Biochemist: This site on a DUF985 domain-containing protein mixes hydrophobic side chains with acidic ones. How does a nanobody cover the first kind without stranding the charges of the second?

The target is: MRQLTAEDVIAEFRLLPHPFDGWYARIETSVAHPVRYHYLIRSGEYAAWHRTGGRLVVTHIDGAPLTLTLSDGGRATRSHILHESREHSCMVEDTEWRTWESLGHWSLMIVSAERKSHFLRWSLAPDDWHPEPG

The starting nanobody is: QVQLVESGGGLVQPRGSLRLSCAASGFTSSILAMSWYRQAPGKEREMVSTIYIRPGVTNYSDSVKGRFTISRDNAKNTVYLHMNSLKPEDTAVYYCNAAGPSSPPWGQGTQVTVSS

Predicted starting complex, target first:
Amino acid sequence: MRQLTAEDVIAEFRLLPHPFDGWYARIETSVAHPVRYHYLIRSGEYAAWHRTGGRLVVTHIDGAPLTLTLSDGGRATRSHILHESREHSCMVEDTEWRTWESLGHWSLMIVSAERKSHFLRWSLAPDDWHPEPG
Amino acid sequence: QVQLVESGGGLVQPRGSLRLSCAASGFTSSILAMSWYRQAPGKEREMVSTIYIRPGVTNYSDSVKGRFTISRDNAKNTVYLHMNSLKPEDTAVYYCNAAGPSSPPWGQGTQVTVSS
Repeated sequence: MRQLTAEDVIAEFRLLPHPFDGWYARIETSVAHPVRYHYLIRSGEYAAWHRTGGRLVVTHIDGAPLTLTLSDGGRATRSHILHESREHSCMVEDTEWRTWESLGHWSLMIVSAERKSHFLRWSLAPDDWHPEPG
Repeated sequence: QVQLVESGGGLVQPRGSLRLSCAASGFTSSILAMSWYRQAPGKEREMVSTIYIRPGVTNYSDSVKGRFTISRDNAKNTVYLHMNSLKPEDTAVYYCNAAGPSSPPWGQGTQVTVSS
């Protein structure tokens, strides 16, 4: 029995590289409310600290657990481990800096938003920035 | 190789109900998601509903949300589409699909016809 690889999932869902890590594509629907994207991140990849243009809901779909770390306004962080056997979705406000990484070979999520700009518009933190120690 | 068998289509009156079945066999452990699509004459095939196998998360197109329910019987590797409050615009050939590296090509589908 062959194990699924990240490359299998990328090919199946026709995912495109994201500018600062990961792979994504819009999930086609006849009407987009909410707009949904597949998002995959591999071992050794991580989303650099960033914010987006609006509220997102991140839902774990398959693969290894995902660590999602949030900082409201750059202050002390809080972390969620997203997986089917634990918390499987988390709401992320546009005021929260976030980063995430897979705890295994890959993690597949659905990112839901009210409009495309809530996900597709983003701001990276400066290269050496990190939240303040708590 | 994954093999899929659609069944359960038929002729039904408006506001009626049907249950479609998609039975999967073969290398089913590689399946990421199972979906129903439909194609009416002269139209493109469109997504109706998807279930992601491991978490049981479901998605629906806006045209069927609230009327159709996708579900899975884990023991039988079978996915169902429970269609309620059927309308003439639901008339189409319904196709089952499995997302994953061993996904088969489109089958013959099962015809659903809603008429007065």

Structural biologist: Every structure and outcome here is a computed prediction, with no binding measurement behind it. Numbering runs sequentially along each chain, rather than by an antibody scheme.

Biochemist: What does R54H+P55L do in CDR2?

Structural biologist: It is predicted to weaken binding. Binder Arg54 starts in a salt bridge with target Asp62, and Pro55 rests against target Ile61. Histidine is shorter and mostly neutral, so it may lose the bridge, but the mutant cannot be placed reliably and either substitution could be responsible.

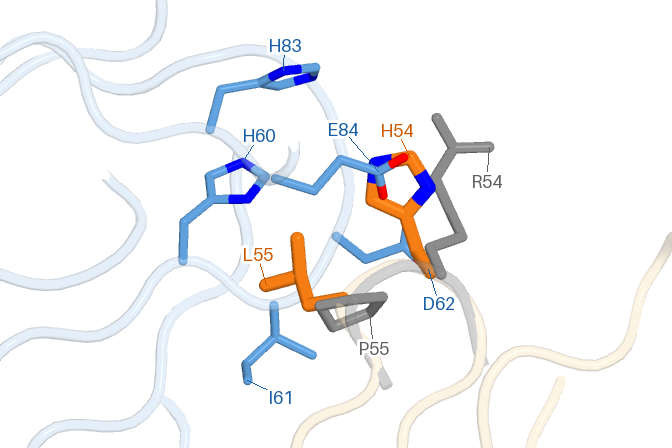
R54H+P55L overlaid on the earlier pose, with old side chains gray, new ones orange and target residues, including Ile61 and Asp62, blue. Dashes in these pictures mark polar contacts in a single prediction; the discussion ignores those that don't recur across predictions.

Biochemist: And Y52N+P55Y?

Structural biologist: That mutant is predicted to bind worse. Binder Tyr52, in CDR2, hydrogen-bonds to target His38 and lies against it, Ile61 and Ile110. Asparagine probably cannot fill that space, though no dependable pose emerges and the new tyrosine may also interfere.

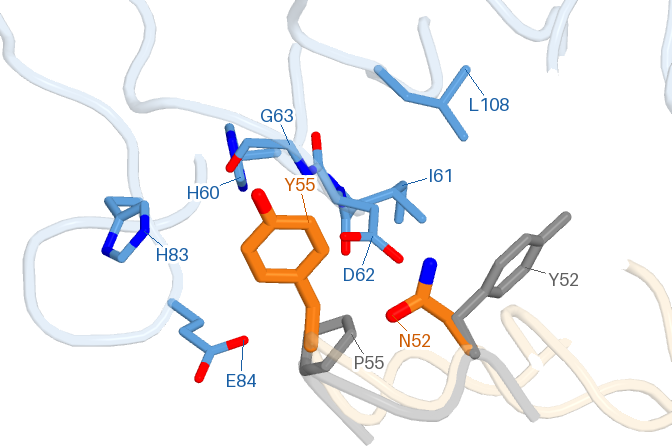
Y52N+P55Y overlaid on the earlier pose, near target His60, Ile61 and Asp62.

Biochemist: What about A33S, in CDR1?

Structural biologist: The modelled interface improves, and this becomes the working design. Binder Ala33 has no consistent partner, whereas serine grazes target Phe13. So light a contact does not really explain the gain.

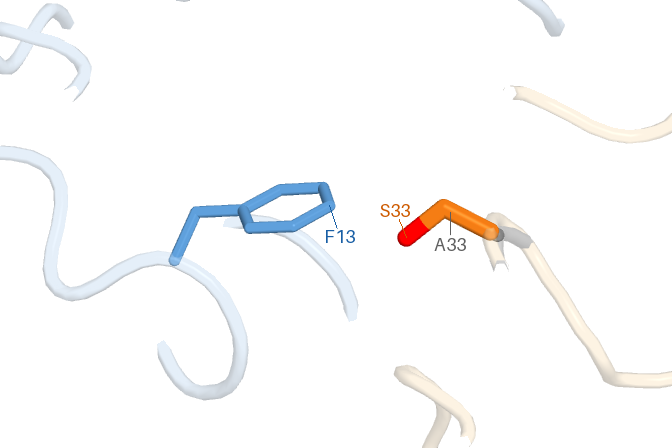
A33S beside target Phe13.

Biochemist: How does P55S+A99Q fare?

Structural biologist: It is predicted to bind better, and both substitutions are kept. Binder Ser55 retains proline's contact with target Ile61 and adds a hydrogen bond to its backbone. In CDR3, Ala99 touches target Glu12 and Phe13, while Gln99 touches just Phe13. The new bond is a plausible cause, but neither substitution is tested alone.

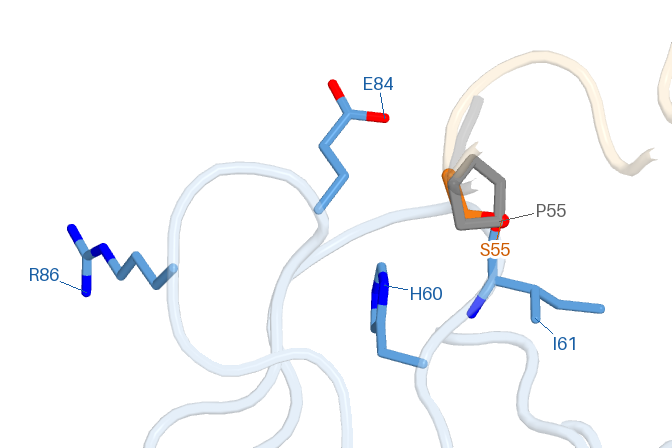
P55S with target His60, Ile61 and Glu84.

Biochemist: What happens with L32R+G100S?

Structural biologist: The modelled interface deteriorates sharply, leaving no trustworthy pose. In the working design, binder Leu32 nestles among target Leu4, Val9, Glu12 and Phe13, and Gly100 makes a backbone hydrogen bond to target Glu12. Arginine may bury a charge in a largely nonpolar patch, and serine may crowd the backbone's approach.

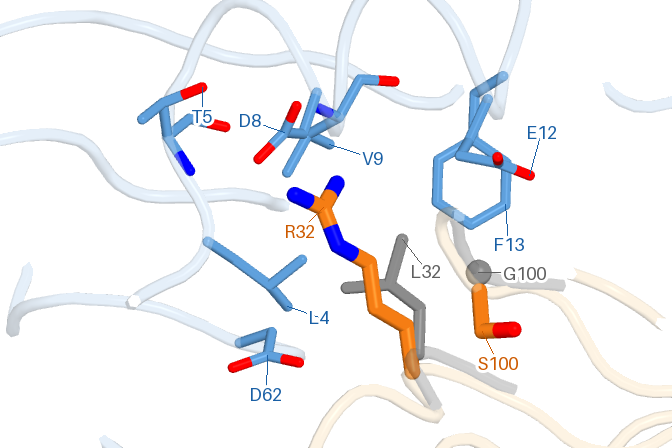
L32R+G100S overlaid on the earlier pose, near target Leu4, Val9, Glu12 and Phe13.

Biochemist: And S33F+Q99L?

Structural biologist: It is computed to be strongly unfavorable. Binder Ser33 and Gln99 both border target Phe13. The mutant's placement is uncertain, but I suspect there is too little room for the added hydrophobic bulk, even next to an aromatic ring.

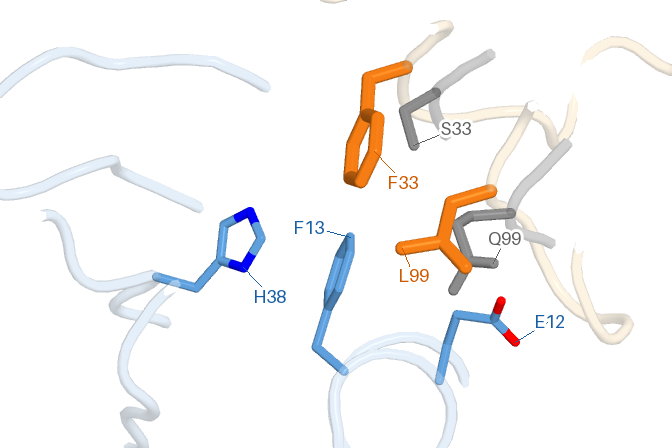
S33F+Q99L with target Glu12, Phe13 and His38.

Biochemist: What comes of F27L+S55G?

Structural biologist: Predicted binding is about the same, so the working design stands. Binder Phe27 touches target Met1, a contact that leucine gives up. Gly55 still bonds to target Ile61, backbone to backbone, and Gln99 gains a hydrogen bond to target Glu12. The serine hydroxyl thus seems dispensable, at least in this pairing.

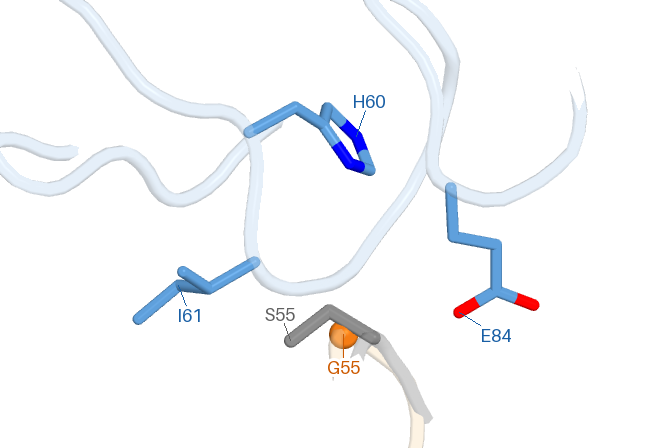
S55G near target His60, Ile61 and Glu84.

Biochemist: How about L32V+G100R?

Structural biologist: It is predicted to bind far worse, with no reliable arrangement of the complex. Valine may reach less deeply than binder Leu32 toward target Val9 and Phe13, while arginine may disturb Gly100's backbone bond to target Glu12. As with L32R+G100S, losing the glycine could account for the whole effect.

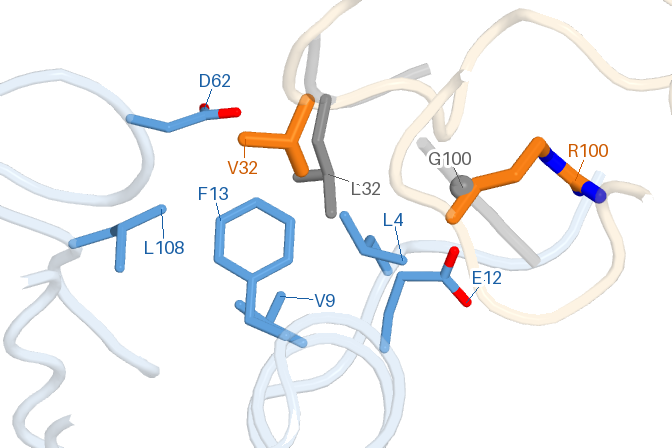
L32V+G100R among target Leu4, Val9, Glu12 and Phe13.

Biochemist: What does R54K do?

Structural biologist: It is computed to be roughly neutral and is not carried forward. Binder Lys54 still touches target Asp62, but its salt bridge goes to target Glu84. One acidic partner apparently substitutes for the other.

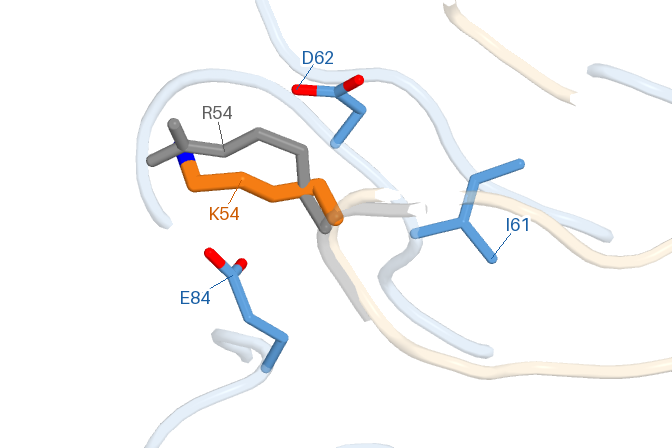
R54K with target Asp62 and Glu84.

Biochemist: And S55T+P101A?

Structural biologist: The pair is predicted to weaken binding. Binder Thr55 keeps serine's contacts with target Ile61. In CDR3, however, Pro101 sits against target Leu4 and Asp8, whereas alanine only brushes those and Arg2. Binder Leu32 also loses touch with target Glu12. This points toward looser packing without the proline, though threonine is not ruled out.

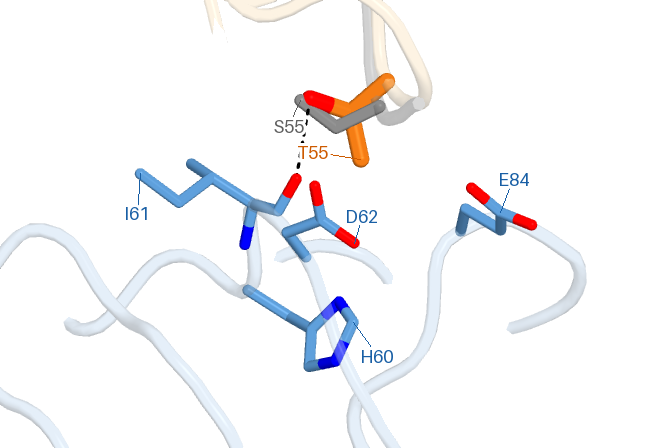
S55T beside target His60, Ile61 and Asp62.

Biochemist: What is the effect of Y52L+P101F?

Structural biologist: It is computed to be highly unfavorable, and the pose is unresolved. Leucine cannot reproduce binder Tyr52's hydrogen bond to target His38, and phenylalanine may be too large for Pro101's place against target Leu4 and Asp8. Both could contribute.

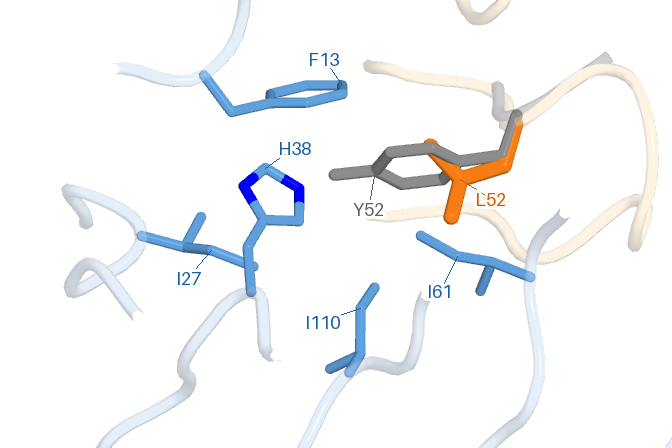
Y52L overlaid on the earlier pose, near target His38, Ile61 and Ile110.

Biochemist: And Y52K?

Structural biologist: It is predicted to bind much worse, and here a single substitution is responsible. There is no credible pose to inspect, but lysine would replace the ring lying against target His38, Ile61 and Ile110 with a flexible, charged chain. Every mutant lacking binder Tyr52 fares worse, suggesting that this spot suits a broad ring with a polar tip.

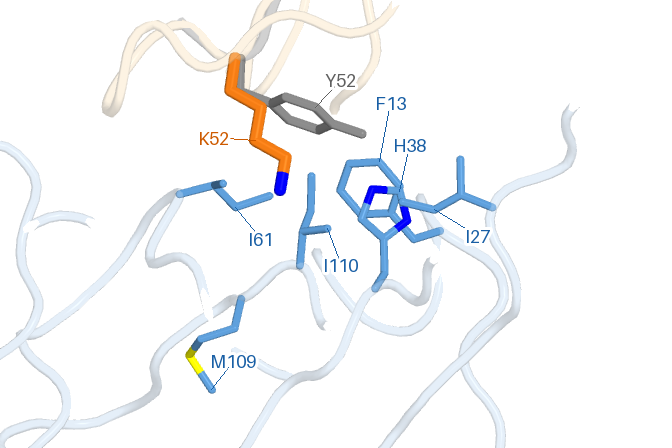
Y52K overlaid on the earlier pose, with target Phe13, His38, Ile61 and Ile110.

Biochemist: How does S29P+R54Y turn out?

Structural biologist: Predicted binding hardly changes, and the working design stays. Proline drops binder Ser29's faint contact with target Met1. Tyr54 gives up the salt bridge but lies against target Arg2, Asp62 and Glu84. Meanwhile binder Ser30 settles against target Leu4, and binder Ile31 gains a backbone hydrogen bond to target Arg2. These gains may offset the lost charge pair.

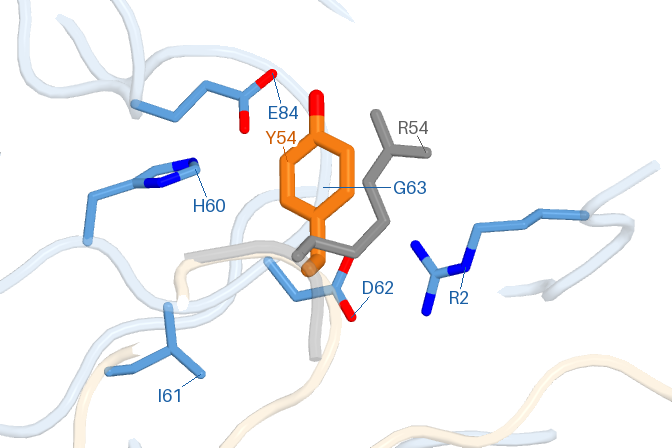
R54Y with target Arg2, Asp62 and Glu84.

Biochemist: What about S29Y+R54L?

Structural biologist: The modelled interface deteriorates greatly, and the nanobody finds no well-defined position. Unlike arginine, lysine or tyrosine at binder position 54, leucine offers nothing polar to target Asp62 and Glu84, which may be costly. Alternatively, tyrosine may not fit where binder Ser29 skims target Met1.

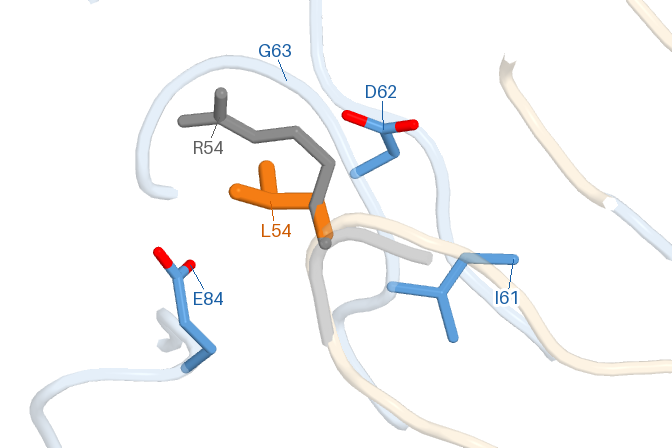
R54L near target Ile61, Asp62 and Glu84.

Biochemist: And V57W+Q99Y?

Structural biologist: That is predicted to weaken binding severely. Binder Val57, in CDR2, leans on target Ile61, and Gln99 on target Phe13. Large rings could overfill either spot, although the mutant's pose is too uncertain to show a clash.

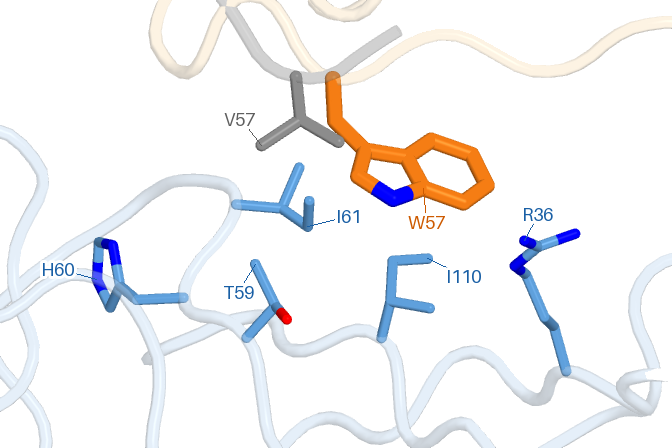
V57W with target Arg36, Thr59, Ile61 and Ile110.

Biochemist: What does S30T+L32I do?

Structural biologist: It is predicted to strengthen binding greatly, and both substitutions join the working design. Binder Ser30 only grazes target Leu4, whereas threonine, with its extra methyl, presses against target Arg2 and Leu4. Ile32 keeps leucine's target partners, Leu4, Val9, Glu12 and Phe13. Elsewhere, the binder's own Asp62 gains a hydrogen bond to the backbone of target Ala32, and Pro101 reaches target Arg2. The two beta-branched residues may seat CDR1 more snugly, but their contributions cannot be separated.

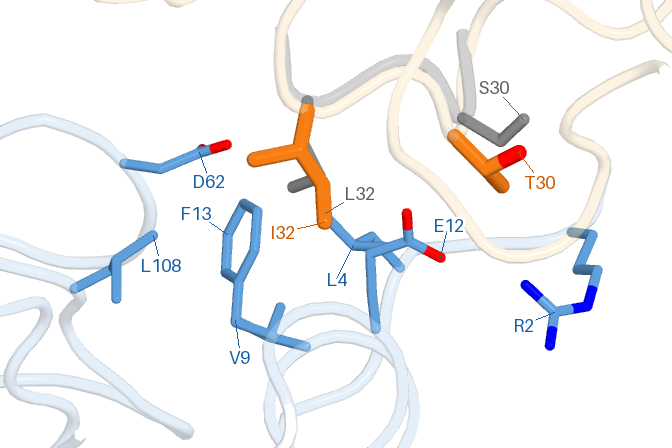
S30T+L32I among target Arg2, Leu4, Val9, Glu12 and Phe13.

Biochemist: Which design comes out best overall?

Structural biologist: The one carrying S30T+L32I+A33S+P55S+A99Q. It is predicted to bind far better than the start, with a confidently modelled interface.

Its sequence is: QVQLVESGGGLVQPRGSLRLSCAASGFTSTIISMSWYRQAPGKEREMVSTIYIRSGVTNYSDSVKGRFTISRDNAKNTVYLHMNSLKPEDTAVYYCNAQGPSSPPWGQGTQVTVSS

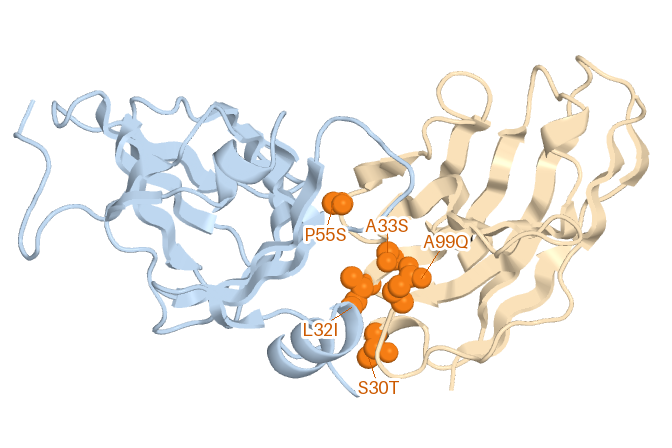
The final complex, with the target pale blue, the binder pale orange and side chains that differ from the start as orange spheres.

Biochemist: So what does this target want from a binder?

Structural biologist: The predictions favor closely fitted packing on two patches. Around target Leu4, Val9 and Phe13, they prefer modest side chains: binder Thr30, Ile32, Ser33 and Pro101, with Gln99 alongside and Gly100 bonding through its backbone to target Glu12.

Around target His38, Ile61 and Ile110, they favor binder Tyr52 for its ring and hydrogen bond, a compact Val57, and a small residue at 55, serine or glycine, that bonds to the target backbone. Binder position 54 faces acids and accepts arginine or lysine, or tyrosine in the company of Pro29, so reach and a polar end may matter more than charge.

They argue most directly against replacing Tyr52. On the less certain evidence of paired substitutions, they also discourage a charge at binder position 32, histidine or leucine at 54, large rings at 33, 57 or 99, and giving up Gly100 or Pro101.